# Nanobody substitutions against a Staphylococcaceae DUF771 domain-containing protein

The site on this DUF771 domain-containing protein from Staphylococcaceae posed a problem of mixed chemistry. Its helices placed acidic and basic side chains among aliphatic ones, while its loops set aromatic rings near positive charges. A binder had to cover the nonpolar surface without leaving the neighbouring polar groups buried and unpaired.

Target sequence: MQKLTATIPIPENYVMITKVEYEELQKNTLLGKYLTLQGLVELTGKSKPWLDEKLLSHPRRMKDIESFTHFPQSRGDKWAFKEKEMRDYLDKNFLDILRG

Starting nanobody (VHH) sequence: QWQLVESGGGLVQAGGSLRLSCTASGFTFSDYYMGWYRQTAGNEREWVAFIMRGHATKYADSVKGRFTISRDNAKNTVYLQMNSLKPEDTAVYYCAAQDFDDDDKDLYWGQGTPVTVSS

In silico complex, binder last:
Amino acid sequence: MQKLTATIPIPENYVMITKVEYEELQKNTLLGKYLTLQGLVELTGKSKPWLDEKLLSHPRRMKDIESFTHFPQSRGDKWAFKEKEMRDYLDKNFLDILRG
Amino acid sequence: QWQLVESGGGLVQAGGSLRLSCTASGFTFSDYYMGWYRQTAGNEREWVAFIMRGHATKYADSVKGRFTISRDNAKNTVYLQMNSLKPEDTAVYYCAAQDFDDDDKDLYWGQGTPVTVSS
Repeated sequence: MQKLTATIPIPENYVMITKVEYEELQKNTLLGKYLTLQGLVELTGKSKPWLDEKLLSHPRRMKDIESFTHFPQSRGDKWAFKEKEMRDYLDKNFLDILRG
Repeated sequence: QWQLVESGGGLVQAGGSLRLSCTASGFTFSDYYMGWYRQTAGNEREWVAFIMRGHATKYADSVKGRFTISRDNAKNTVYLQMNSLKPEDTAVYYCAAQDFDDDDKDLYWGQGTPVTVSS
């Protein structure tokens, strides 16, 4: 019985990584876990000043989101929001936020 | 040209109260988040409390329920009311100003006001 051997080249727009490397990239990415302030702009379609006035600096609404919000505390620190919790909050409350 | 000047620090017995003030000049105060930090010898400054432009507030867990931050935009002043003080609250307290937009990475600092809480 003959053994058949084939070489399959990697297409030019692709790279080969191990399953372990792929899983580490997914574990360490923030894209699926936390929003930045710019990510919140893109999610809502609202400007940073609008988001500050209506959400981040609003006493009741900041109280609502504080458990899943990190605000900048030092040089180089960034806003971060847990994405799932923020999406759930906005799904419930965005029309109220739009009204004022 | 901006300036932050803290005042109101001093010596107080445990269980006592102090009110810190920080007066700002040289920038549009109402555009900034204001905060209080504290530092003990040999340690990094630690965040204590923050007040946002719309007066939303946040506190470190170690001070929640005991400290209250407030601001008076007409007087360009932020306050820290410190109640039920503990010896662990002994530190130099610093006022800070920060833009809400995190593309501006600098905090603007005052010179600090020392607070000592004796047992």

All structures and binding changes were computed rather than measured, reflecting how a predictive model rated each variant's interface. Numbering ran sequentially along each chain, not by an antibody scheme. Each variant was made from the best design so far, called the parent sequence, and compared with it.

Variant 1. With Y33->L and R53->I, the binder was expected to bind far less tightly. Y33 in CDR1 had hydrogen-bonded to target D52 and S57 and lain against target W79, while R53 in CDR2 had formed a salt bridge with the same aspartate. The variant could not be placed reliably. Aliphatic side chains cannot supply those polar bonds, which probably mattered, but the two substitutions were not separated.

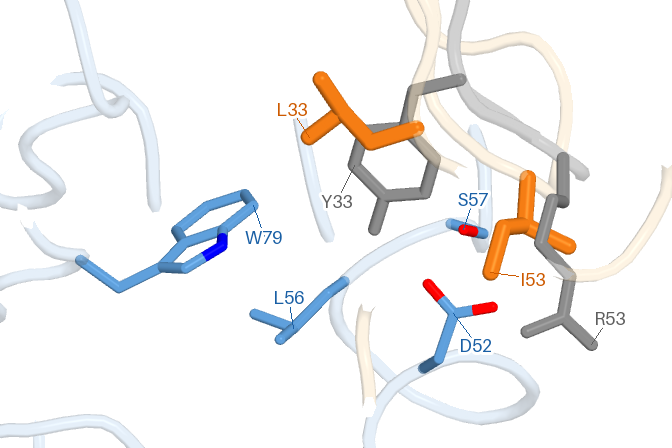
Y33->L and R53->I near target D52, S57 and W79, with old side chains gray, new ones orange and target residues blue. The close-ups each come from a single predicted structure, whose polar contacts are dashed; some don't hold up in repeat predictions, and the text doesn't count them.

Variant 2. The modelled interface after Y33->T and Q98->L was plausibly less stable. Q98 in CDR3 had only grazed target P72, whereas Y33 had engaged target D52, S57 and W79. No dependable pose emerged. Threonine keeps a hydroxyl but may have been too short to stand in for tyrosine, although a cost from L98 could not be excluded.

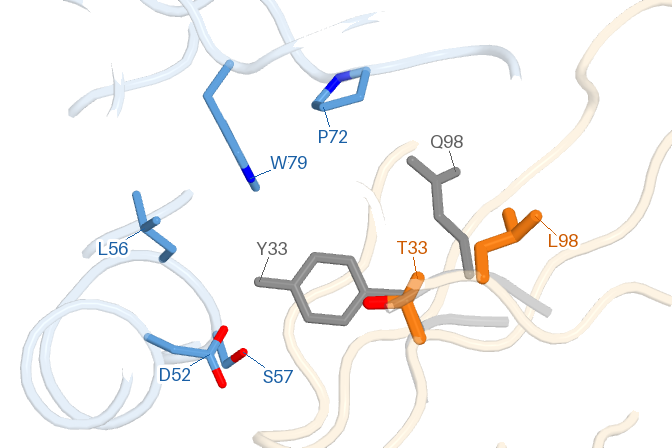
Y33->T and Q98->L with target D52, S57, P72 and W79.

Variant 3. According to the prediction, D101->G and D102->G made the binder worse at holding the target. In CDR3, D101 had paired with the charge of target K48, and D102 had packed against and hydrogen-bonded to target K78 and W79. The new binding geometry was uncertain. The glycines removed negative charge beside a basic patch and may also have loosened the loop.

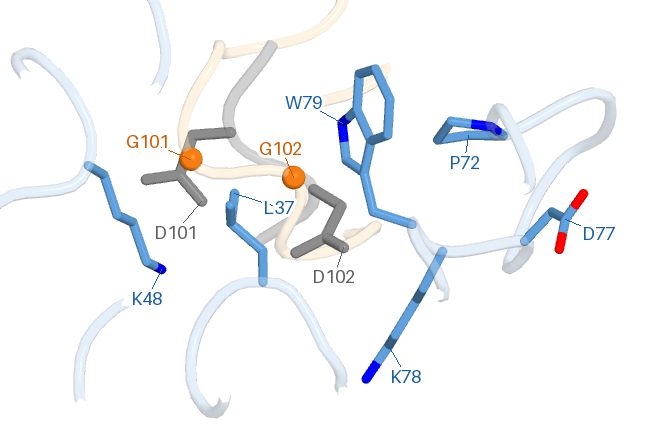
D101->G and D102->G with target K48, K78 and W79.

Variant 4. The M52->W variant's predicted affinity probably sank below that of the parent sequence. M52 in CDR2 had rested against target S57 and M62. The model gave no trustworthy placement for the variant, but a rigid indole may have been too bulky for a space that suited flexible methionine.

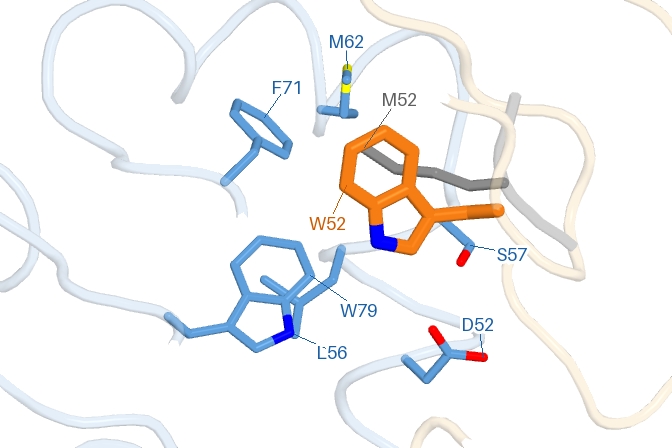
M52->W with target S57, M62, F71 and W79.

Variant 5. The computed effect of D102->S on binding was a reduction. The CDR3 aspartate had lain against target K78 and W79 and hydrogen-bonded to the latter's backbone. Serine's contacts could not be established. Being shorter and uncharged, it was perhaps less able to reach that backbone or complement the nearby lysine.

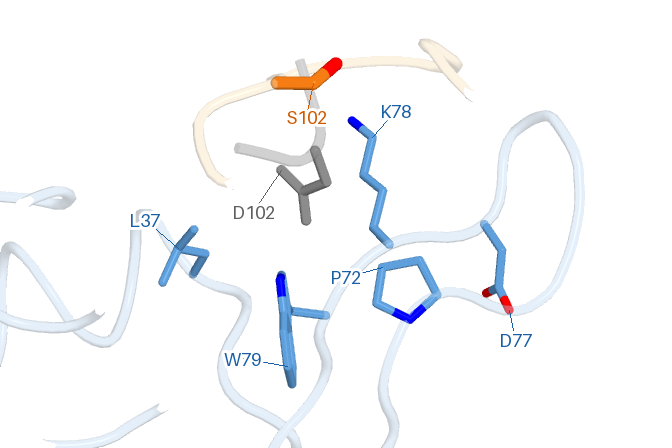
D102->S with target L37, K78 and W79.

Variant 6. With Q98->V and D106->T, both in CDR3, the binder was expected to bind less tightly. Q98 had scarcely reached target P72, but D106 had formed a salt bridge with target R75. Losing that charge pair was a plausible cause, though the pose was unresolved and neither substitution was tried alone.

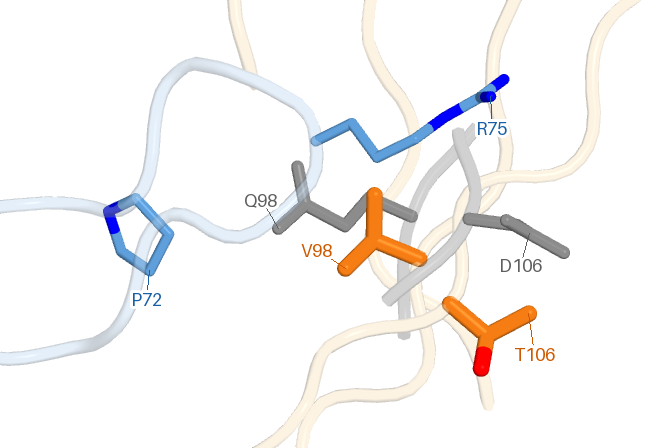
Q98->V and D106->T with target P72 and R75.

Variant 7. The modelled interface after G54->Y was plausibly more stable. The CDR2 glycine had only brushed target S57 and P59, whereas tyrosine lay against target E53 and S57. Binder M52 also gained contact with target W79, while Y33 lost its hydrogen bond to target S57. Covering more helical surface with a ring apparently outweighed that loss, and Y54 was carried forward.

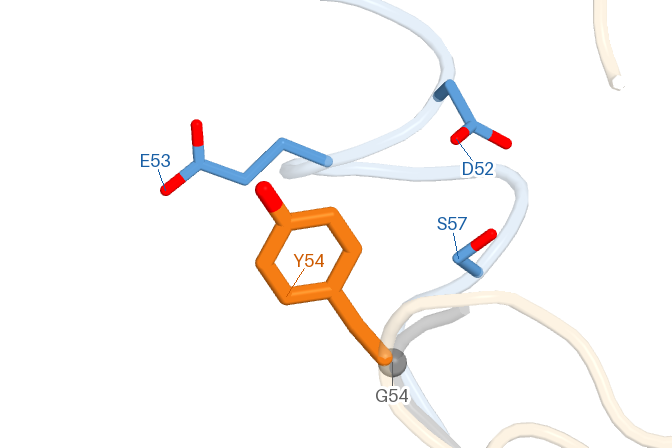
G54->Y with target D52, E53 and S57.

Variant 8. According to the prediction, R53->K made the binder worse at holding the target. Lysine kept the salt bridge to target D52, but the backbone hydrogen bond from this position to target S57 disappeared, as did the contact of M52 with target W79. Charge alone seemed insufficient, and arginine's longer reach and broader head may have positioned CDR2 better.

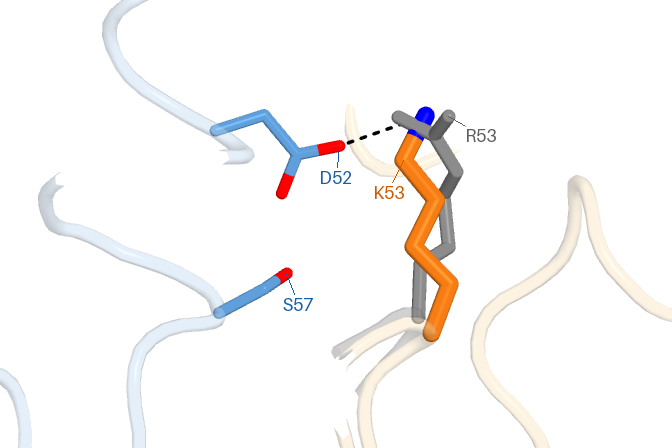
R53->K with target D52 and S57.

Variant 9. The K58->V variant's predicted affinity probably rose far above that of the parent sequence. The CDR2 lysine had leaned on target F71. Valine touched both that ring and target M62, and binder K64 gained a salt bridge to target E66. A compact hydrophobic side chain probably suited this nonpolar patch better than a long, charged one. V58 joined the parent sequence.

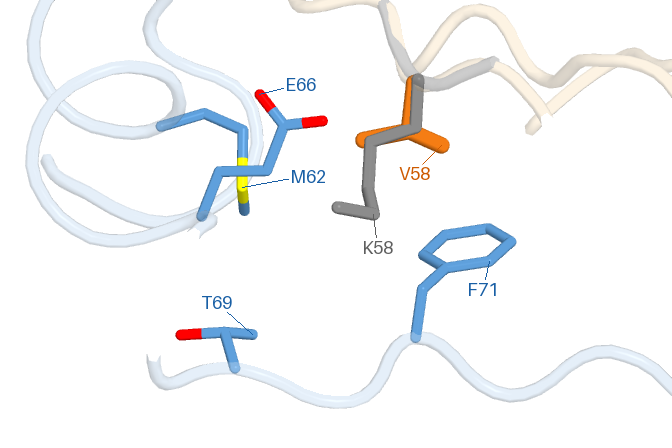
K58->V with target M62, E66 and F71.

Variant 10. The computed effect of D103->E and L107->W on binding was an improvement. In CDR3, D103 had formed salt bridges with target K48 and K78. The longer glutamate instead lay against target L37 and K78 and hydrogen-bonded to the backbone of target W79. L107 had hardly met target S74, whereas tryptophan covered target P72, Q73 and S74. Binder Q98 also settled against target P72, while the K64 salt bridge was lost. Broader packing may have explained the gain, but neither substitution could be credited alone. Both were kept.

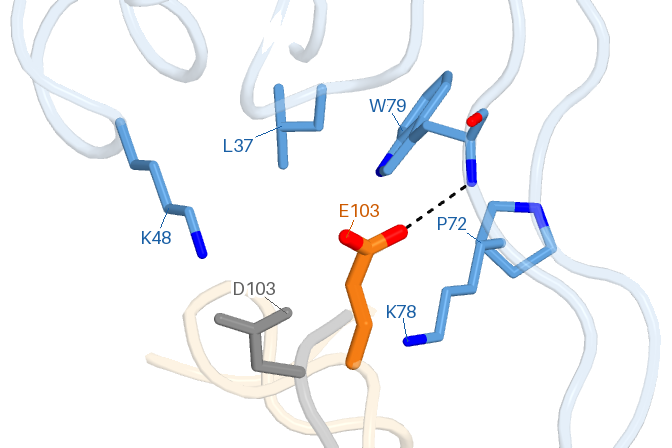
D103->E with target L37, K48, K78 and W79.

Variant 11. With M52->W, now made in the updated parent sequence, the binder was expected to bind far less tightly. Methionine had been touching target S57 and W79, and tryptophan again left the complex without a reliable pose. A loss in both backgrounds supported the inference that space here was limited.

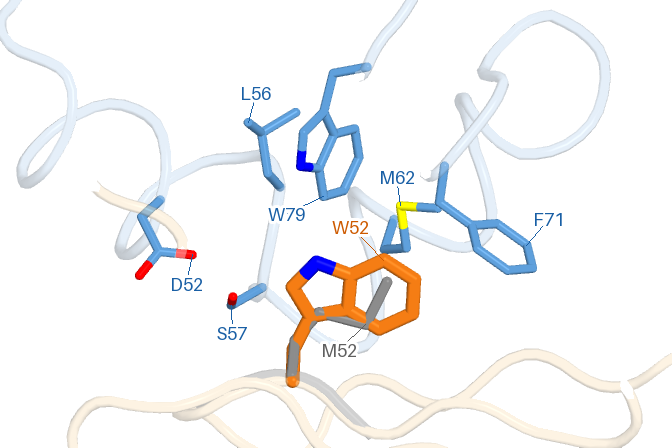
M52->W with target L56, S57, M62 and W79.

Variant 12. The modelled interface after A56->L was plausibly far less stable. A56 in CDR2 had nestled against target S57, H58 and M62, close enough for a hydrogen bond between its backbone and that of target S57. The variant's pose was uncertain, but leucine's extra bulk could have forced the backbones apart.

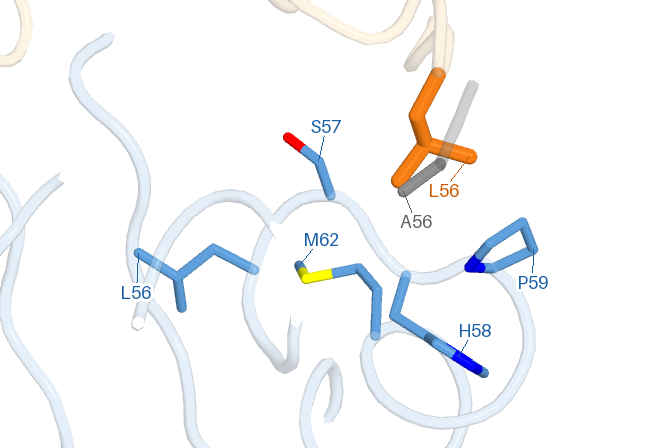
A56->L with target S57, H58 and M62.

Variant 13. According to the prediction, H55->T made the binder worse at holding the target. The CDR2 histidine had only skimmed target S57 and P59, and threonine skimmed just the proline. Its neighbours changed more: Y54 left target E53, and A56 lost its backbone bond to target S57. Framework Y37 also lost its hydrogen bond to target Q73. The cost was probably indirect, perhaps through an altered loop shape.

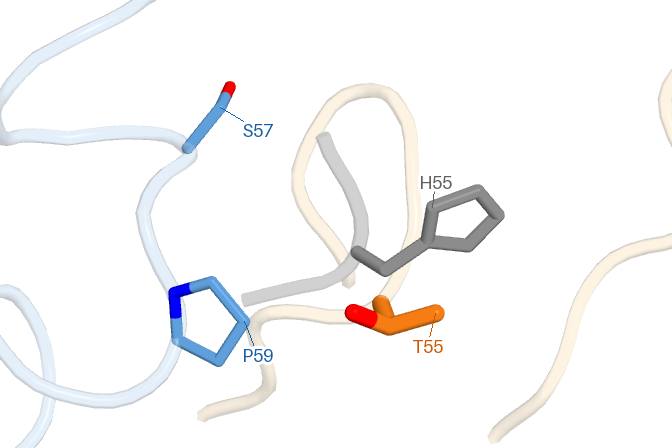
H55->T with target S57 and P59.

Variant 14. The Y33->S variant's predicted affinity probably fell below that of the parent sequence. Tyrosine had hydrogen-bonded to target D52 and packed against both it and target W79. Serine made no consistent contact, and R53 lost its backbone bond to target S57. This single substitution suggested that a hydroxyl was of little use without the ring that carried it to the target.

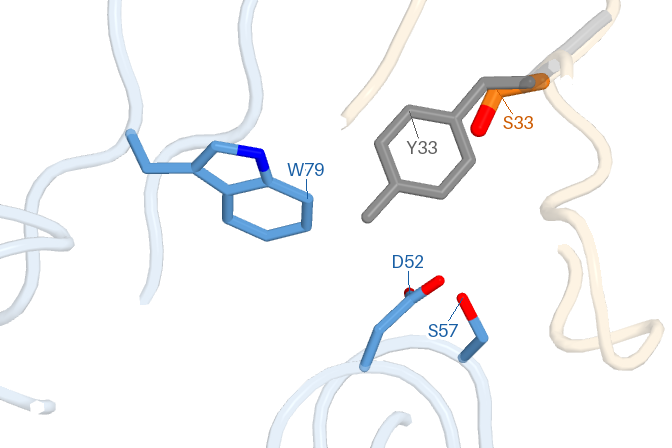
Y33->S with target D52, S57 and W79.

Variant 15. The computed effect of F100->R on binding was a large reduction. The CDR3 phenylalanine had covered target P49 and D52. Arginine gained a salt bridge to the aspartate but left the proline, and A56 lost its backbone bond to target S57. Since binder R53 already paired with target D52, another positive charge may have offered little in exchange for the ring's packing.

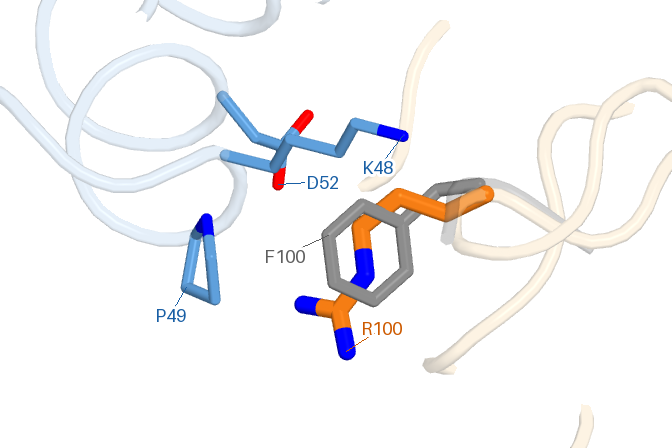
F100->R with target K48, P49 and D52.

Variant 16. With Y33->R and Y54->V, the binder was expected to bind far less tightly. R33 gave up tyrosine's contacts with target D52 and W79 and turned to target P72, hydrogen-bonding to its backbone. V54 still touched target E53 and S57, while framework W47 lost contact with target F71. The contacts pointed more toward position 33, but the smaller side chain at 54 could also have contributed.

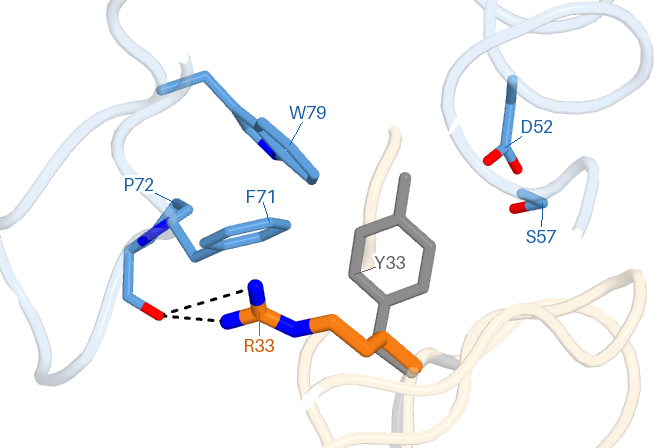
Y33->R with target D52, P72 and W79.

Variant 17. The modelled interface after M52->N was plausibly far less stable. Methionine had packed against target S57 and W79, and no convincing arrangement was found with the shorter, polar asparagine. Together with the tryptophan variants, this suggested a need for both nonpolar character and moderate size.

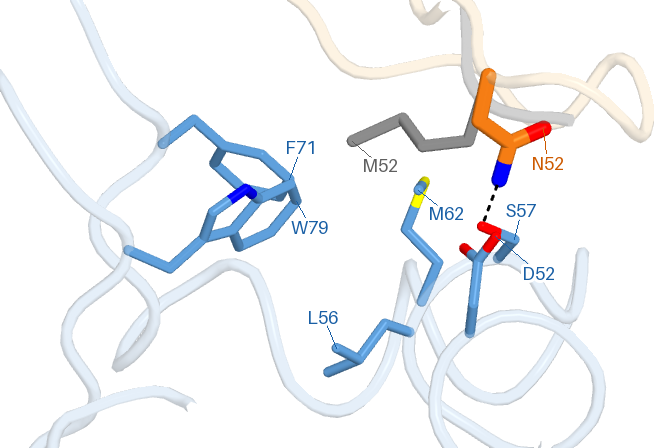
M52->N with target L56, S57, M62 and W79.

Variant 18. According to the prediction, Y33->T and Q98->L made the updated parent sequence far worse at holding the target. Y33 had engaged target D52 and W79, and Q98 by now rested on target P72. Neither replacement kept a lasting contact, and R53 lost its backbone bond to target S57. Loss of the tyrosine ring probably contributed, as with serine, but the share due to L98 remained unknown.

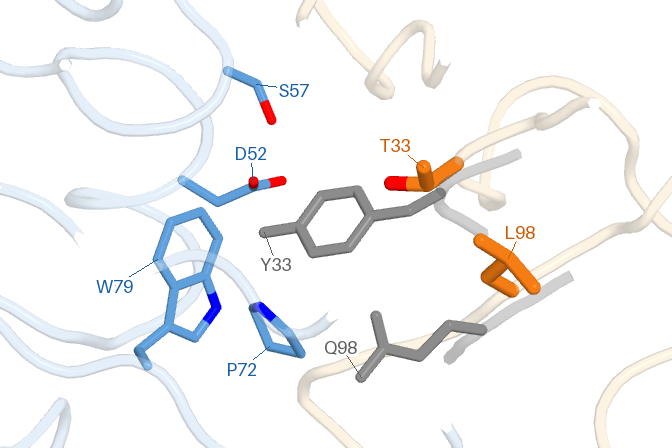
Y33->T and Q98->L with target D52, P72 and W79.

Variant 19. The W107->D variant's predicted affinity probably dropped below that of the parent sequence. Tryptophan had spread across target P72, Q73 and S74, whereas aspartate merely grazed target R75 without forming a salt bridge. Q98 also lost its packing against target P72, as did E103 against target L37 and K78. The indole may have both covered the target loop and steadied CDR3.

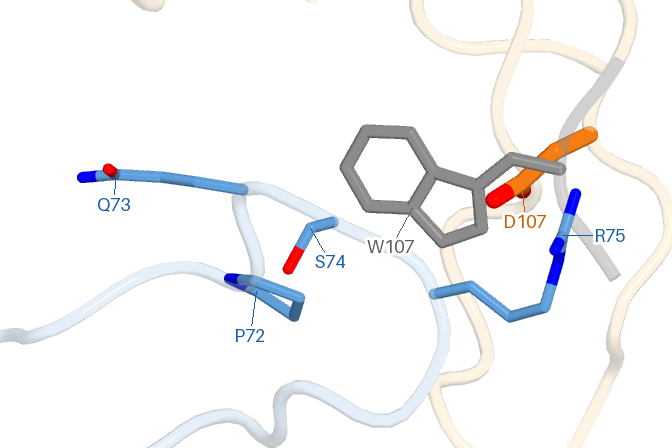
W107->D with target P72, Q73, S74 and R75.

The best design overall was variant 10, which carried G54->Y, K58->V, D103->E and L107->W. It was predicted to bind far better than the starting nanobody, and its interface was modelled with confidence.

Final sequence: QWQLVESGGGLVQAGGSLRLSCTASGFTFSDYYMGWYRQTAGNEREWVAFIMRYHATVYADSVKGRFTISRDNAKNTVYLQMNSLKPEDTAVYYCAAQDFDDEDKDWYWGQGTPVTVSS

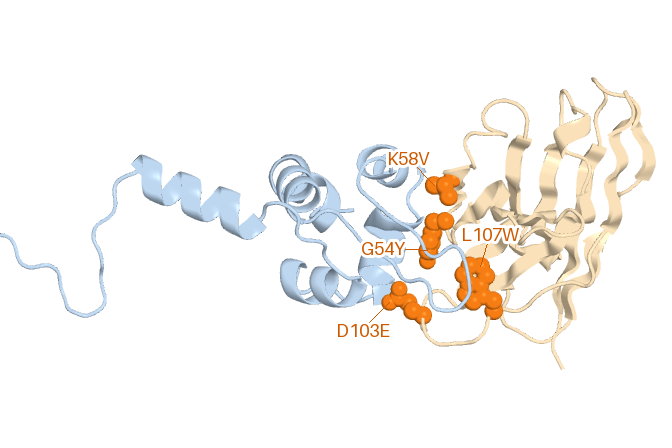
The whole final complex, with the target pale blue, the binder pale orange and side chains that differ from the start as orange spheres.

Against this target, the predictions favored aromatic and nonpolar packing around a few well-placed polar bonds. Near target D52, they preferred binder Y33 for its ring and hydroxyl, R53 for its salt bridge, and F100 for a ring that also covered target P49. Along the rest of CDR2, they favored flexible, nonpolar M52, aromatic Y54, H55 as a likely support for the loop, small A56 where the backbones met, and compact V58 against target M62 and F71.

On the target's loops, binder Y37, W47 and F50 covered the region of target F71 and Q73, though they were never varied. The predictions favored a broad aromatic side chain at binder position 107 and acidic CDR3 residues near target K78, a role filled in the final design by E103 and D104. They disfavored extra bulk at binder positions 52 and 56, short polar side chains at 33, 52 and 107, stripping acidic residues from CDR3, and trading the ring at 100 for a positive charge.